User: A leucine in a target loop, with several nanobody side chains gathered around it, marks this site. The target is a pyocin knob domain-containing protein from Corynebacterium, possibly just one domain of it.

Target sequence: MGLRKISEPITTLEQGVDLDTITTTGVYHQNYNVNTSLDLNYPVTSAGLLEVHTPENGAMIYQRYTAFKSGNAFYRGRYMGKWYPWRKILTD

Starting nanobody: QVQLVESGGGLVQAGGSLRLSCAASGSISSFYVMGWYRQAPGKQRELVAAINRLDVTQYADSVKGRFTLSRDNAKNTVYLQMNSLKPEDTAVYYCNVRSRTSYWGQGTQVTVSS

Co-folded model of the target and the binder:
Amino acid sequence: MGLRKISEPITTLEQGVDLDTITTTGVYHQNYNVNTSLDLNYPVTSAGLLEVHTPENGAMIYQRYTAFKSGNAFYRGRYMGKWYPWRKILTD
Amino acid sequence: QVQLVESGGGLVQAGGSLRLSCAASGSISSFYVMGWYRQAPGKQRELVAAINRLDVTQYADSVKGRFTLSRDNAKNTVYLQMNSLKPEDTAVYYCNVRSRTSYWGQGTQVTVSS
């Protein structure tokens, strides 16, 4: 039995990439604040990590975004072709 | 089907203020991002200000500290308060609201005289 890979490859999100188009299971990183934008469907204008999961043959897509500096996390889903708005994960 | 009604543009002296309004014909609670773009003659349309449902705002560097974006969900309206206006702010200002589809207003002219 081989050892599980400690980390998954992280794909860099290029300038101009709309997060609505990121629908393949994976881990993605936006390295630069200047490349984040609300019109590219980022939840905040901060560099961060995007996690995407598609457990139902792509029928449901889950996105979670963790902002690098603040550590604030946000989540949303897509179901039947419709994205739901980002929500912030709240802590006490 | 969404219709946007923009108002509040016009002619103003440098240093003056204007308040733009954009009223949507549907509930803006269904829109994920709302804001304003502008286009001056011979230039590309540029983002001025945007706000999402989490009240995260984004401003162009050229307007930070002078412009304030806000919204009133009960009135389905977004506002752009523009203070300390400069001739460089002269442009047609377009309201934009987005969900799965992007909807644009027809534009309102803002002219800032020196």
């Amino acid at each position: 039995m081989g050892l599980r890979k400690i980390s998954e490859p992280i794909t860099t999100l290029e300038q101009g990439v709309d997060l609505d188009t990121i629908t393949t299971t994976g881990v993605y990183h936006q390295n630069y604040n200047v490349n984040t934008s609300l019109d590219l469907n980022y939840p905040v204008t901060s560099a961060g990590l995007l996690e995407v999961h598609t457990p139902e043959n792509g029928a449901m897509i889950y996105q979670r975004y963790t902002a690098f500096k603040s550590g604030n996390a946000f989540y949303r889903g897509r179901y039947m072709g419709k994205w739901y708005p980002w929500r912030k994960i709240l802590t006490d | 089907q969404v219709q946007l009604v923009e108002s509040g543009g016009g002619l103003v002296q440098a240093g003056g203020s204007l308040r733009l309004s954009c009223a949507a014909s549907g509930s803006i609670s269904s829109f994920y991002v709302m804001g304003w773009y502008r286009q001056a003659p011979g230039k590309q349309r540029e983002l001025v200000a945007a706000i999402n449902r989490l009240d995260v705002t984004q401003y162009a560097d050229s307007v930070k500290g002078r412009f304030t974006l806000s919204r009133d969900n009960a009135k389905n309206t977004v506002y752009l308060q523009m203070n300390s206006l400069k001739p460089e702010d002269t442009a047609v200002y377009y309201c934009n609201v987005r969900s799965r589809t992007s909807y644009w207003g027809q534009g309102t002219q803002v002219t800032v005289s020196s």

How do they meet?

Reply: All structures and outcomes here are computed, and none has been checked by experiment. Numbering runs sequentially along each chain, not by an antibody scheme. That leucine, target Leu38, touches binder Val33, Ala50, Asn52, Gln58 and Arg98. Binder Tyr37 hydrogen-bonds to target Asp39, while CDR1 and CDR2 reach the target's Trp83 to Arg87 stretch.

User: What do the binder edits R53N and R100G do? Arg53 in CDR2 rests on target Pro85, and Arg100 in CDR3 on target Lys82.

Reply: The pair is predicted to improve binding and becomes the current lead. Asn53 hydrogen-bonds to the target's Trp86 backbone and Gly100 only grazes Trp83, while binder Tyr32 loses its bond to the Trp83 backbone. The new bond may help, as may removing a positive charge beside a lysine.

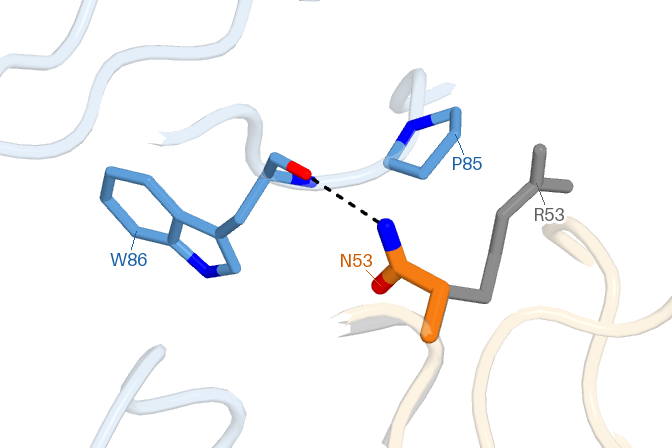
R53N near target Pro85 and Trp86, with the old side chain gray, the new one orange and target residues blue. Only one of the repeated predictions is pictured each time, with dashes for its possible hydrogen bonds; the text goes by what most predictions agree on, which may be fewer bonds.

User: And Y32R, N53Y and Q58R? Tyr32 in CDR1 touches target Pro85 and Asn53 bonds to Trp86. Gln58 in CDR2 hydrogen-bonds to target Ser37 and the Leu38 backbone, lying against both and Thr45.

Reply: The modelled interface deteriorates sharply. No reliable pose emerges, so contacts cannot explain why.

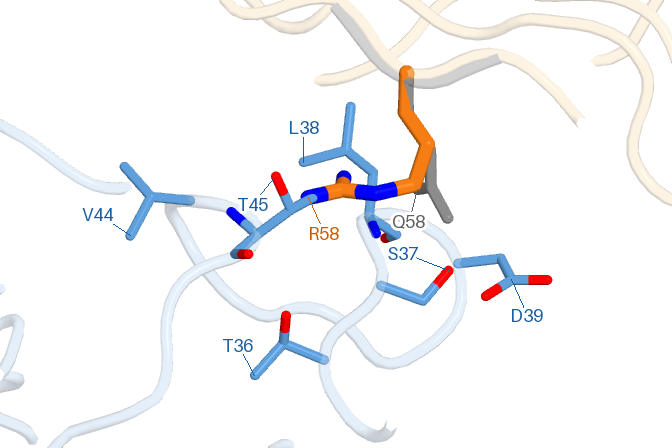
Q58R overlaid on the earlier pose, near target Ser37, Leu38 and Thr45.

User: What about Y32F, N53E and Q58R, replacing those same residues?

Reply: This is expected to reduce affinity greatly, again without a dependable pose. Both variants share Arg58, which may be too long for that spot, but both also remove Asn53.

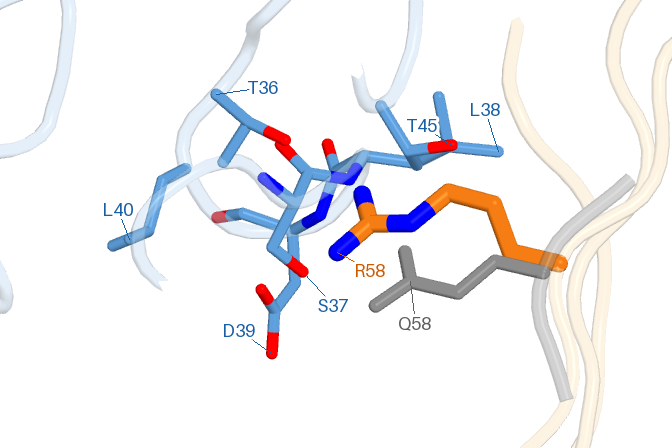
Q58R overlaid on the earlier pose, beside target Ser37, Leu38 and Asp39.

User: How about Y32F, L54I and V56F? Tyr32 touches target Pro85; in CDR2, Leu54 meets target Phe74 and Trp86, and Val56 meets Val44.

Reply: These edits are predicted to stabilize the complex and are carried forward. Phe32 spreads across target Trp83, Tyr84 and Pro85, Ile54 keeps the same partners, and Phe56 adds Thr45. Broader nonpolar packing is the likely benefit, though no edit is isolated.

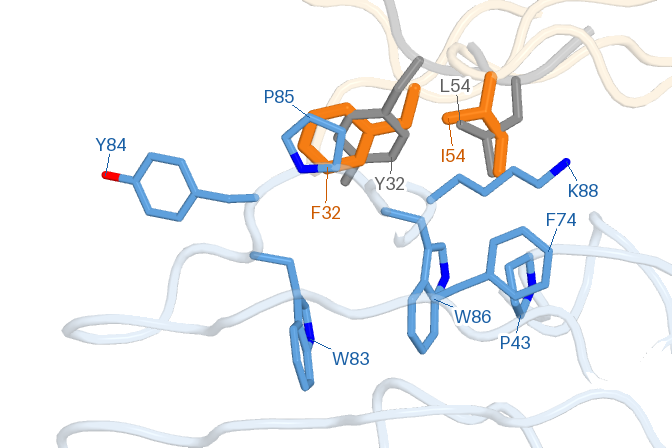
L54I and Y32F with target Phe74 and Trp83 to Trp86.

User: Take I54L, Q58V and R98Y. Ile54 touches target Phe74 and Trp86, Gln58 bonds to Ser37 and Leu38, and Arg98 in CDR3 bonds to the Leu38 backbone and pairs with Asp39.

Reply: They are predicted to impair binding severely, and the pose is uncertain. Leucine was accommodated at 54 earlier, so suspicion falls on the polar side chains lost at 58 and 98.

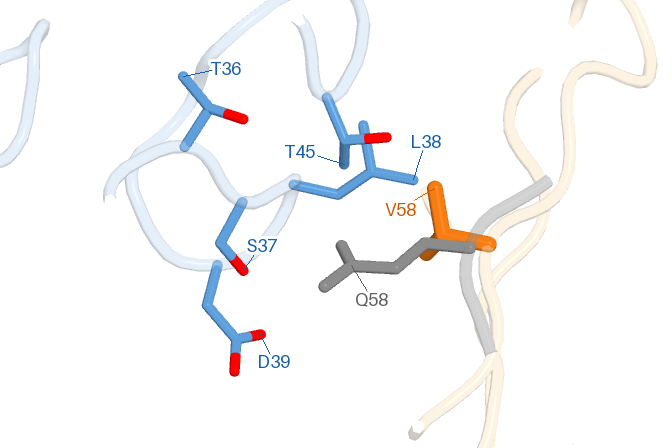
Q58V overlaid on the earlier pose, near target Ser37, Leu38 and Thr45.

User: What of M34V, Q58E and S102R? Met34 in CDR1 and Ser102 in CDR3 have no steady target contact; Gln58 bonds to target Ser37 and Leu38.

Reply: The modelled interface improves, making this the current lead. Val34 stays off the target and Glu58 preserves glutamine's contacts. Arg102 forms a salt bridge with target Asp39 and bonds to its backbone, a plausible source of the gain.

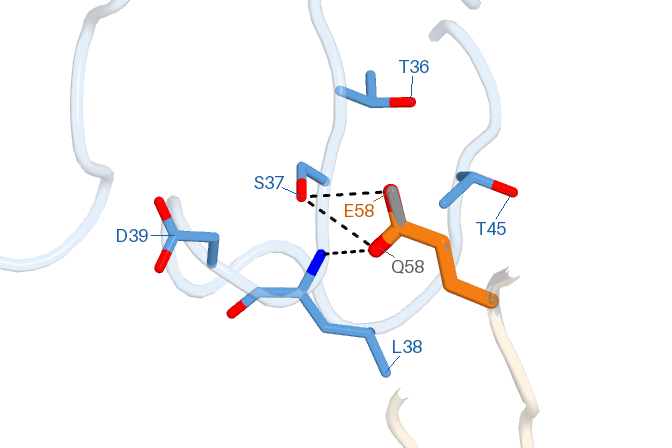
Q58E beside target Ser37, Leu38 and Thr45.

User: And N53G, T57I and S99D? Only Asn53 has a steady target contact, with the Trp86 backbone.

Reply: Predicted binding is essentially unchanged, and the current lead stays. None of the new residues holds a contact, binder Ile54 leaves target Trp86, and binder Ala50 settles against Leu38. The Asn53 bond appears dispensable here.

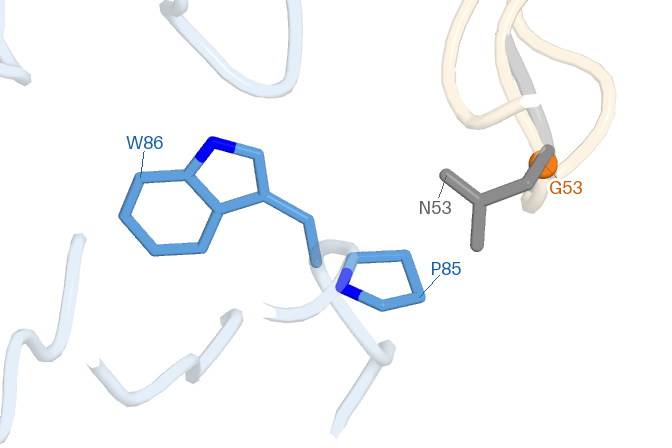
N53G near target Pro85 and Trp86.

User: What about N53D and F56I? Asn53 bonds to target Trp86, and Phe56 now covers Leu38, Val44 and Thr45.

Reply: The variant is expected to reduce affinity. Asp53 rests on target Pro85 instead, and Ile56 reaches only Val44. Since the bond at 53 seemed dispensable, lost packing at 56 is the likelier cause, though the new charge could contribute.

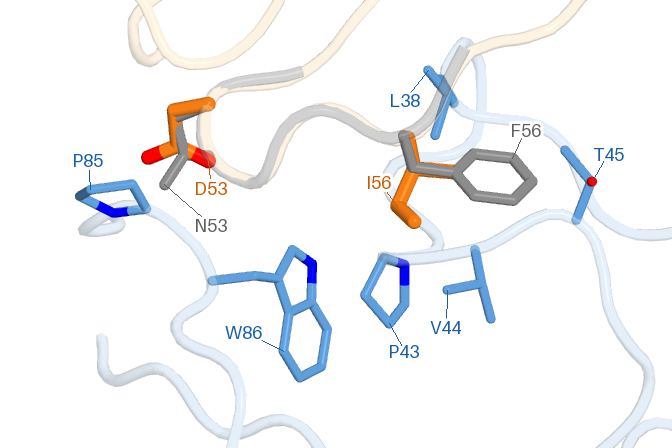
F56I and N53D with target Leu38, Val44, Thr45, Pro85 and Trp86.

User: Suppose I54M and F56L. Ile54 lies against target Phe74, Trp86 and Arg87, and Phe56 against Leu38, Val44 and Thr45.

Reply: The combination is predicted to destabilize the complex strongly. Met54 adds target Pro43 and Lys88, while Leu56 loses Thr45. Touching more residues need not mean fitting better: flexible methionine and smaller leucine may fill the space less snugly.

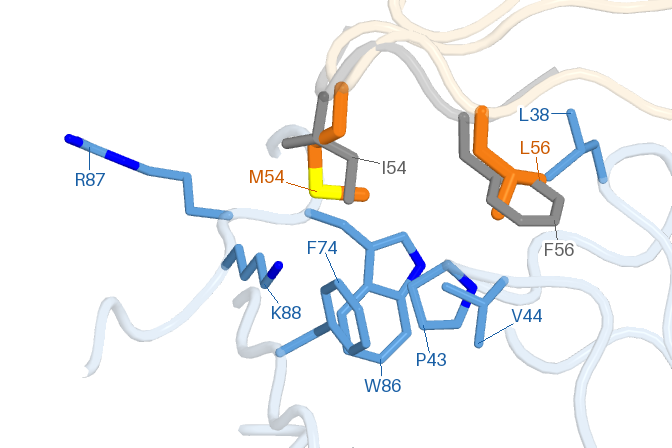
I54M and F56L among target Leu38, Val44, Phe74 and Trp86.

User: Now N53Y, I54E and F56M? Asn53 bonds to target Trp86, Ile54 sits by Phe74, and Phe56 by Val44.

Reply: A large drop in affinity is expected. Tyr53 touches target Arg87 and bonds to the Lys88 backbone, and Met56 keeps phenylalanine's partners. Glu54 forms a salt bridge with Lys88 but abandons Phe74 and Trp86, probably a poor exchange for nonpolar burial.

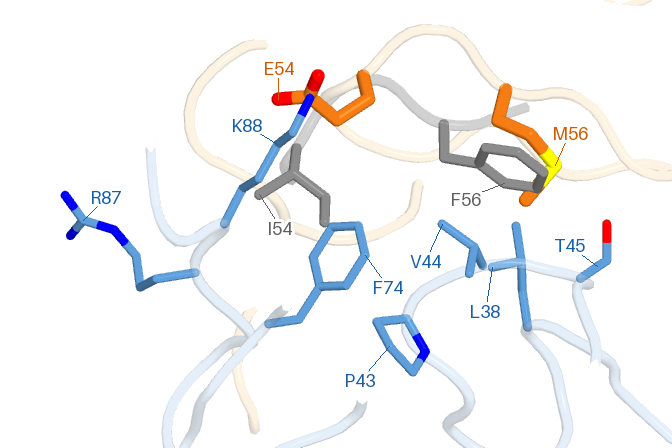
F56M and I54E near target Val44, Phe74 and Lys88.

User: How do A50T, F56L and R98W fare? Ala50 in CDR2 grazes target Leu38, Phe56 packs against it, and Arg98 bonds to its backbone.

Reply: The modelled interface deteriorates greatly, leaving no trustworthy pose. All three edits border Leu38 and may disturb its surroundings, but the cause is unresolved.

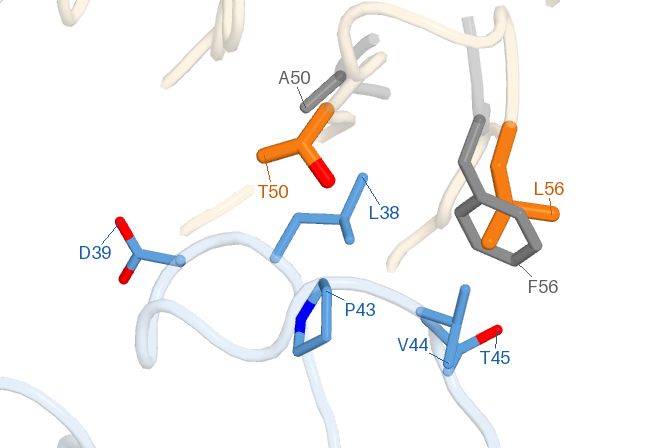
F56L and A50T around target Leu38, Val44 and Thr45.

User: And F32H, F56A and R98Y? Phe32 spans target Trp83 to Pro85, Phe56 covers Leu38, Val44 and Thr45, and Arg98 bonds to Leu38.

Reply: This variant is predicted to impair binding. His32 loses target Tyr84 and Ala56 keeps only Val44. Tyr98 gives up Leu38 to bond with Asp20 and touch Asn41, which apparently cannot offset the losses.

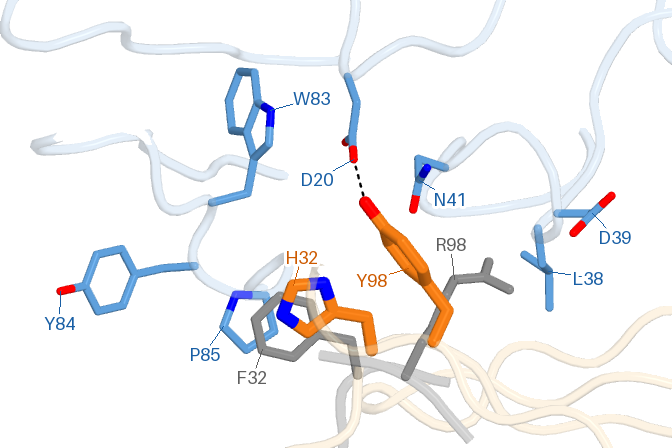
F32H and R98Y with target Asp20, Asn41, Trp83 and Pro85.

User: What about I51A, F56L and E58D? Ile51 in CDR2 brushes target Leu38, Phe56 lies against it, and Glu58 bonds to it and Ser37.

Reply: They are expected to reduce affinity sharply, and no pose is convincing. Aspartate keeps the charge but may be too short for those bonds; the other edits could equally be responsible.

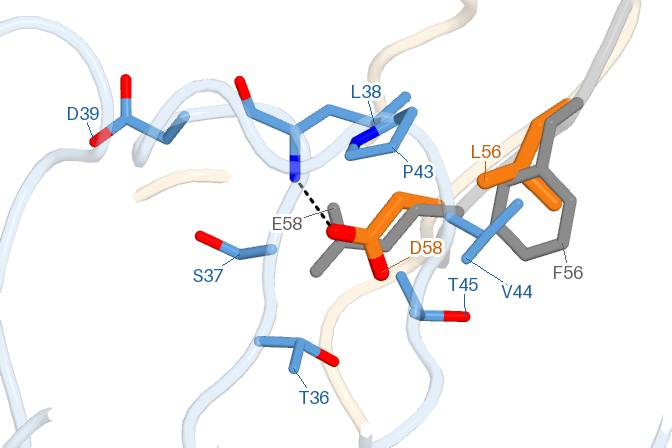
E58D and F56L near target Ser37, Leu38, Val44 and Thr45.

User: Consider F56I, E58L and R98Y. All three original residues contact target Leu38, with Glu58 also bonding to Ser37.

Reply: The edits are predicted to destabilize the complex severely. Ile56 retains only target Val44, and Tyr98 turns to Asp20 and Asn41. Leu58 keeps the packing but cannot make the hydrogen bonds, suggesting that filling this space is insufficient.

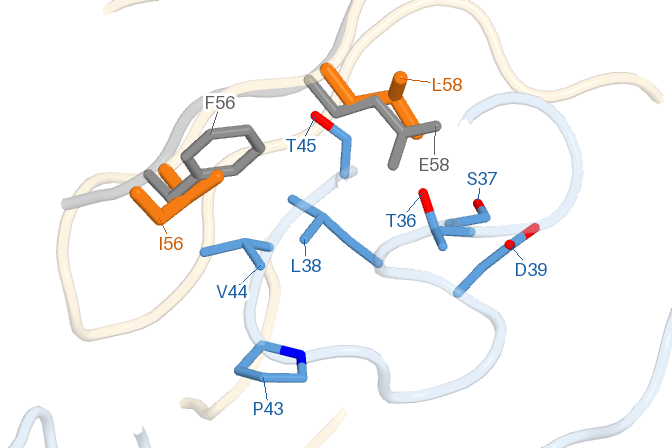
E58L and F56I by target Ser37, Leu38, Val44 and Thr45.

User: And F32Q with F56L? Phe32 rests on target Trp83, Tyr84 and Pro85, and Phe56 on Leu38, Val44 and Thr45.

Reply: Here the modelled interface deteriorates markedly. Gln32 bonds to the target's Trp83 backbone and touches Pro85, but loses Tyr84. Leu56 loses Thr45, and binder Ile54 slips off Trp86. The added bond probably cannot replace broad aromatic packing.

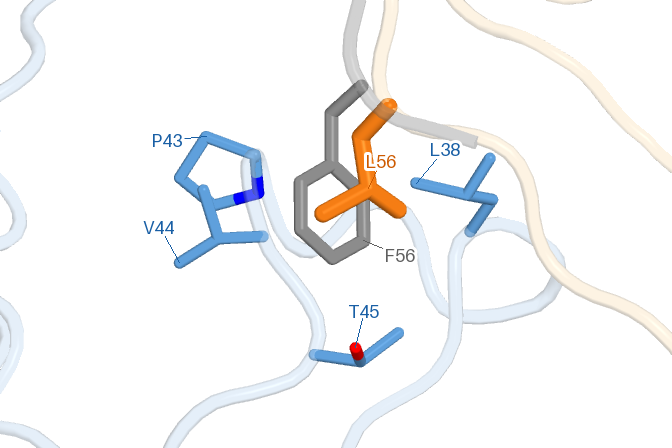
F56L near target Leu38, Val44 and Thr45.

User: What do F32V, I51T and E58A do? Phe32 covers target Trp83 to Pro85, Ile51 grazes Leu38, and Glu58 bonds to Ser37 and Leu38.

Reply: They are predicted to impair binding heavily. Val32 keeps only target Pro85, Ala58 only Leu38, and Thr51 remains marginal. Binder Arg98 gains a bond to Asn41, but Arg102 loses its bond to the Asp39 backbone. Shortening 32 and 58 likely loosens both patches.

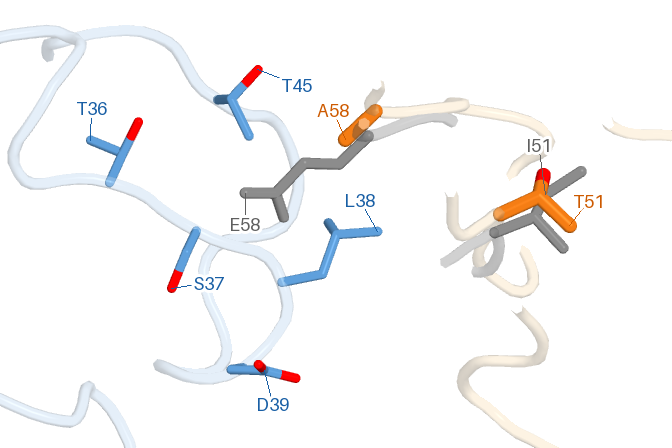
E58A and I51T around target Ser37, Leu38 and Thr45.

User: What about N53R, F56V and E58Q? Asn53 bonds to target Trp86, Phe56 covers Leu38, Val44 and Thr45, and Glu58 bonds to Ser37 and Leu38.

Reply: Restoring these starting residues is expected to reduce affinity. Gln58 keeps glutamate's contacts, so the cost more likely lies with Val56, touching only target Val44, or Arg53, back on Pro85.

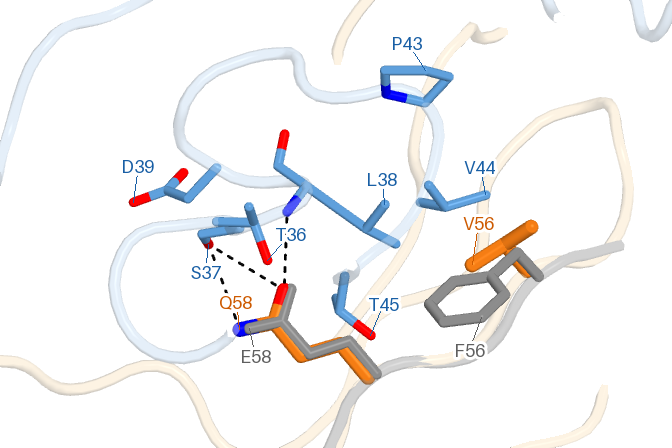
E58Q and F56V beside target Ser37, Leu38, Val44 and Thr45.

User: Which design is best overall?

Reply: The current lead, carrying Y32F, M34V, R53N, L54I, V56F, Q58E, R100G and S102R. Its modelled interface is confident, and it is predicted to bind far better than the start.

Final sequence: QVQLVESGGGLVQAGGSLRLSCAASGSISSFFVVGWYRQAPGKQRELVAAINNIDFTEYADSVKGRFTLSRDNAKNTVYLQMNSLKPEDTAVYYCNVRSGTRYWGQGTQVTVSS

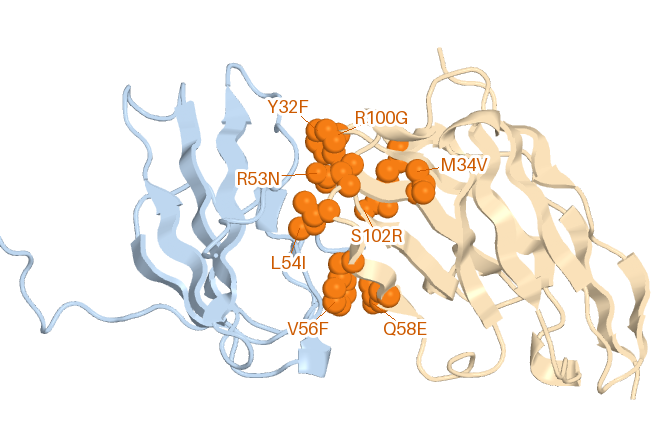
The final complex, target pale blue and binder pale orange, with side chains that differ from the start as orange spheres.

User: What does this target want from a binder?

Reply: The predictions favor phenylalanine at binder 32 over target Trp83 to Pro85, phenylalanine at 56 over Leu38, Val44 and Thr45, and a branched nonpolar residue such as isoleucine at 54 against Phe74 and Trp86. At 58 they favor glutamate or glutamine, long enough to bond with target Ser37 and Leu38. Binder Val33, Asn52 and Arg98 help enclose target Leu38, while binder Tyr37 and Arg102 engage Asp39. Position 53 accepts asparagine or glycine.

They disfavor shrinking the aromatics, putting a charge at 54, replacing Arg98 with an aromatic, and making 58 shorter, nonpolar or positive. Because edits always came in groups, each preference is an inference.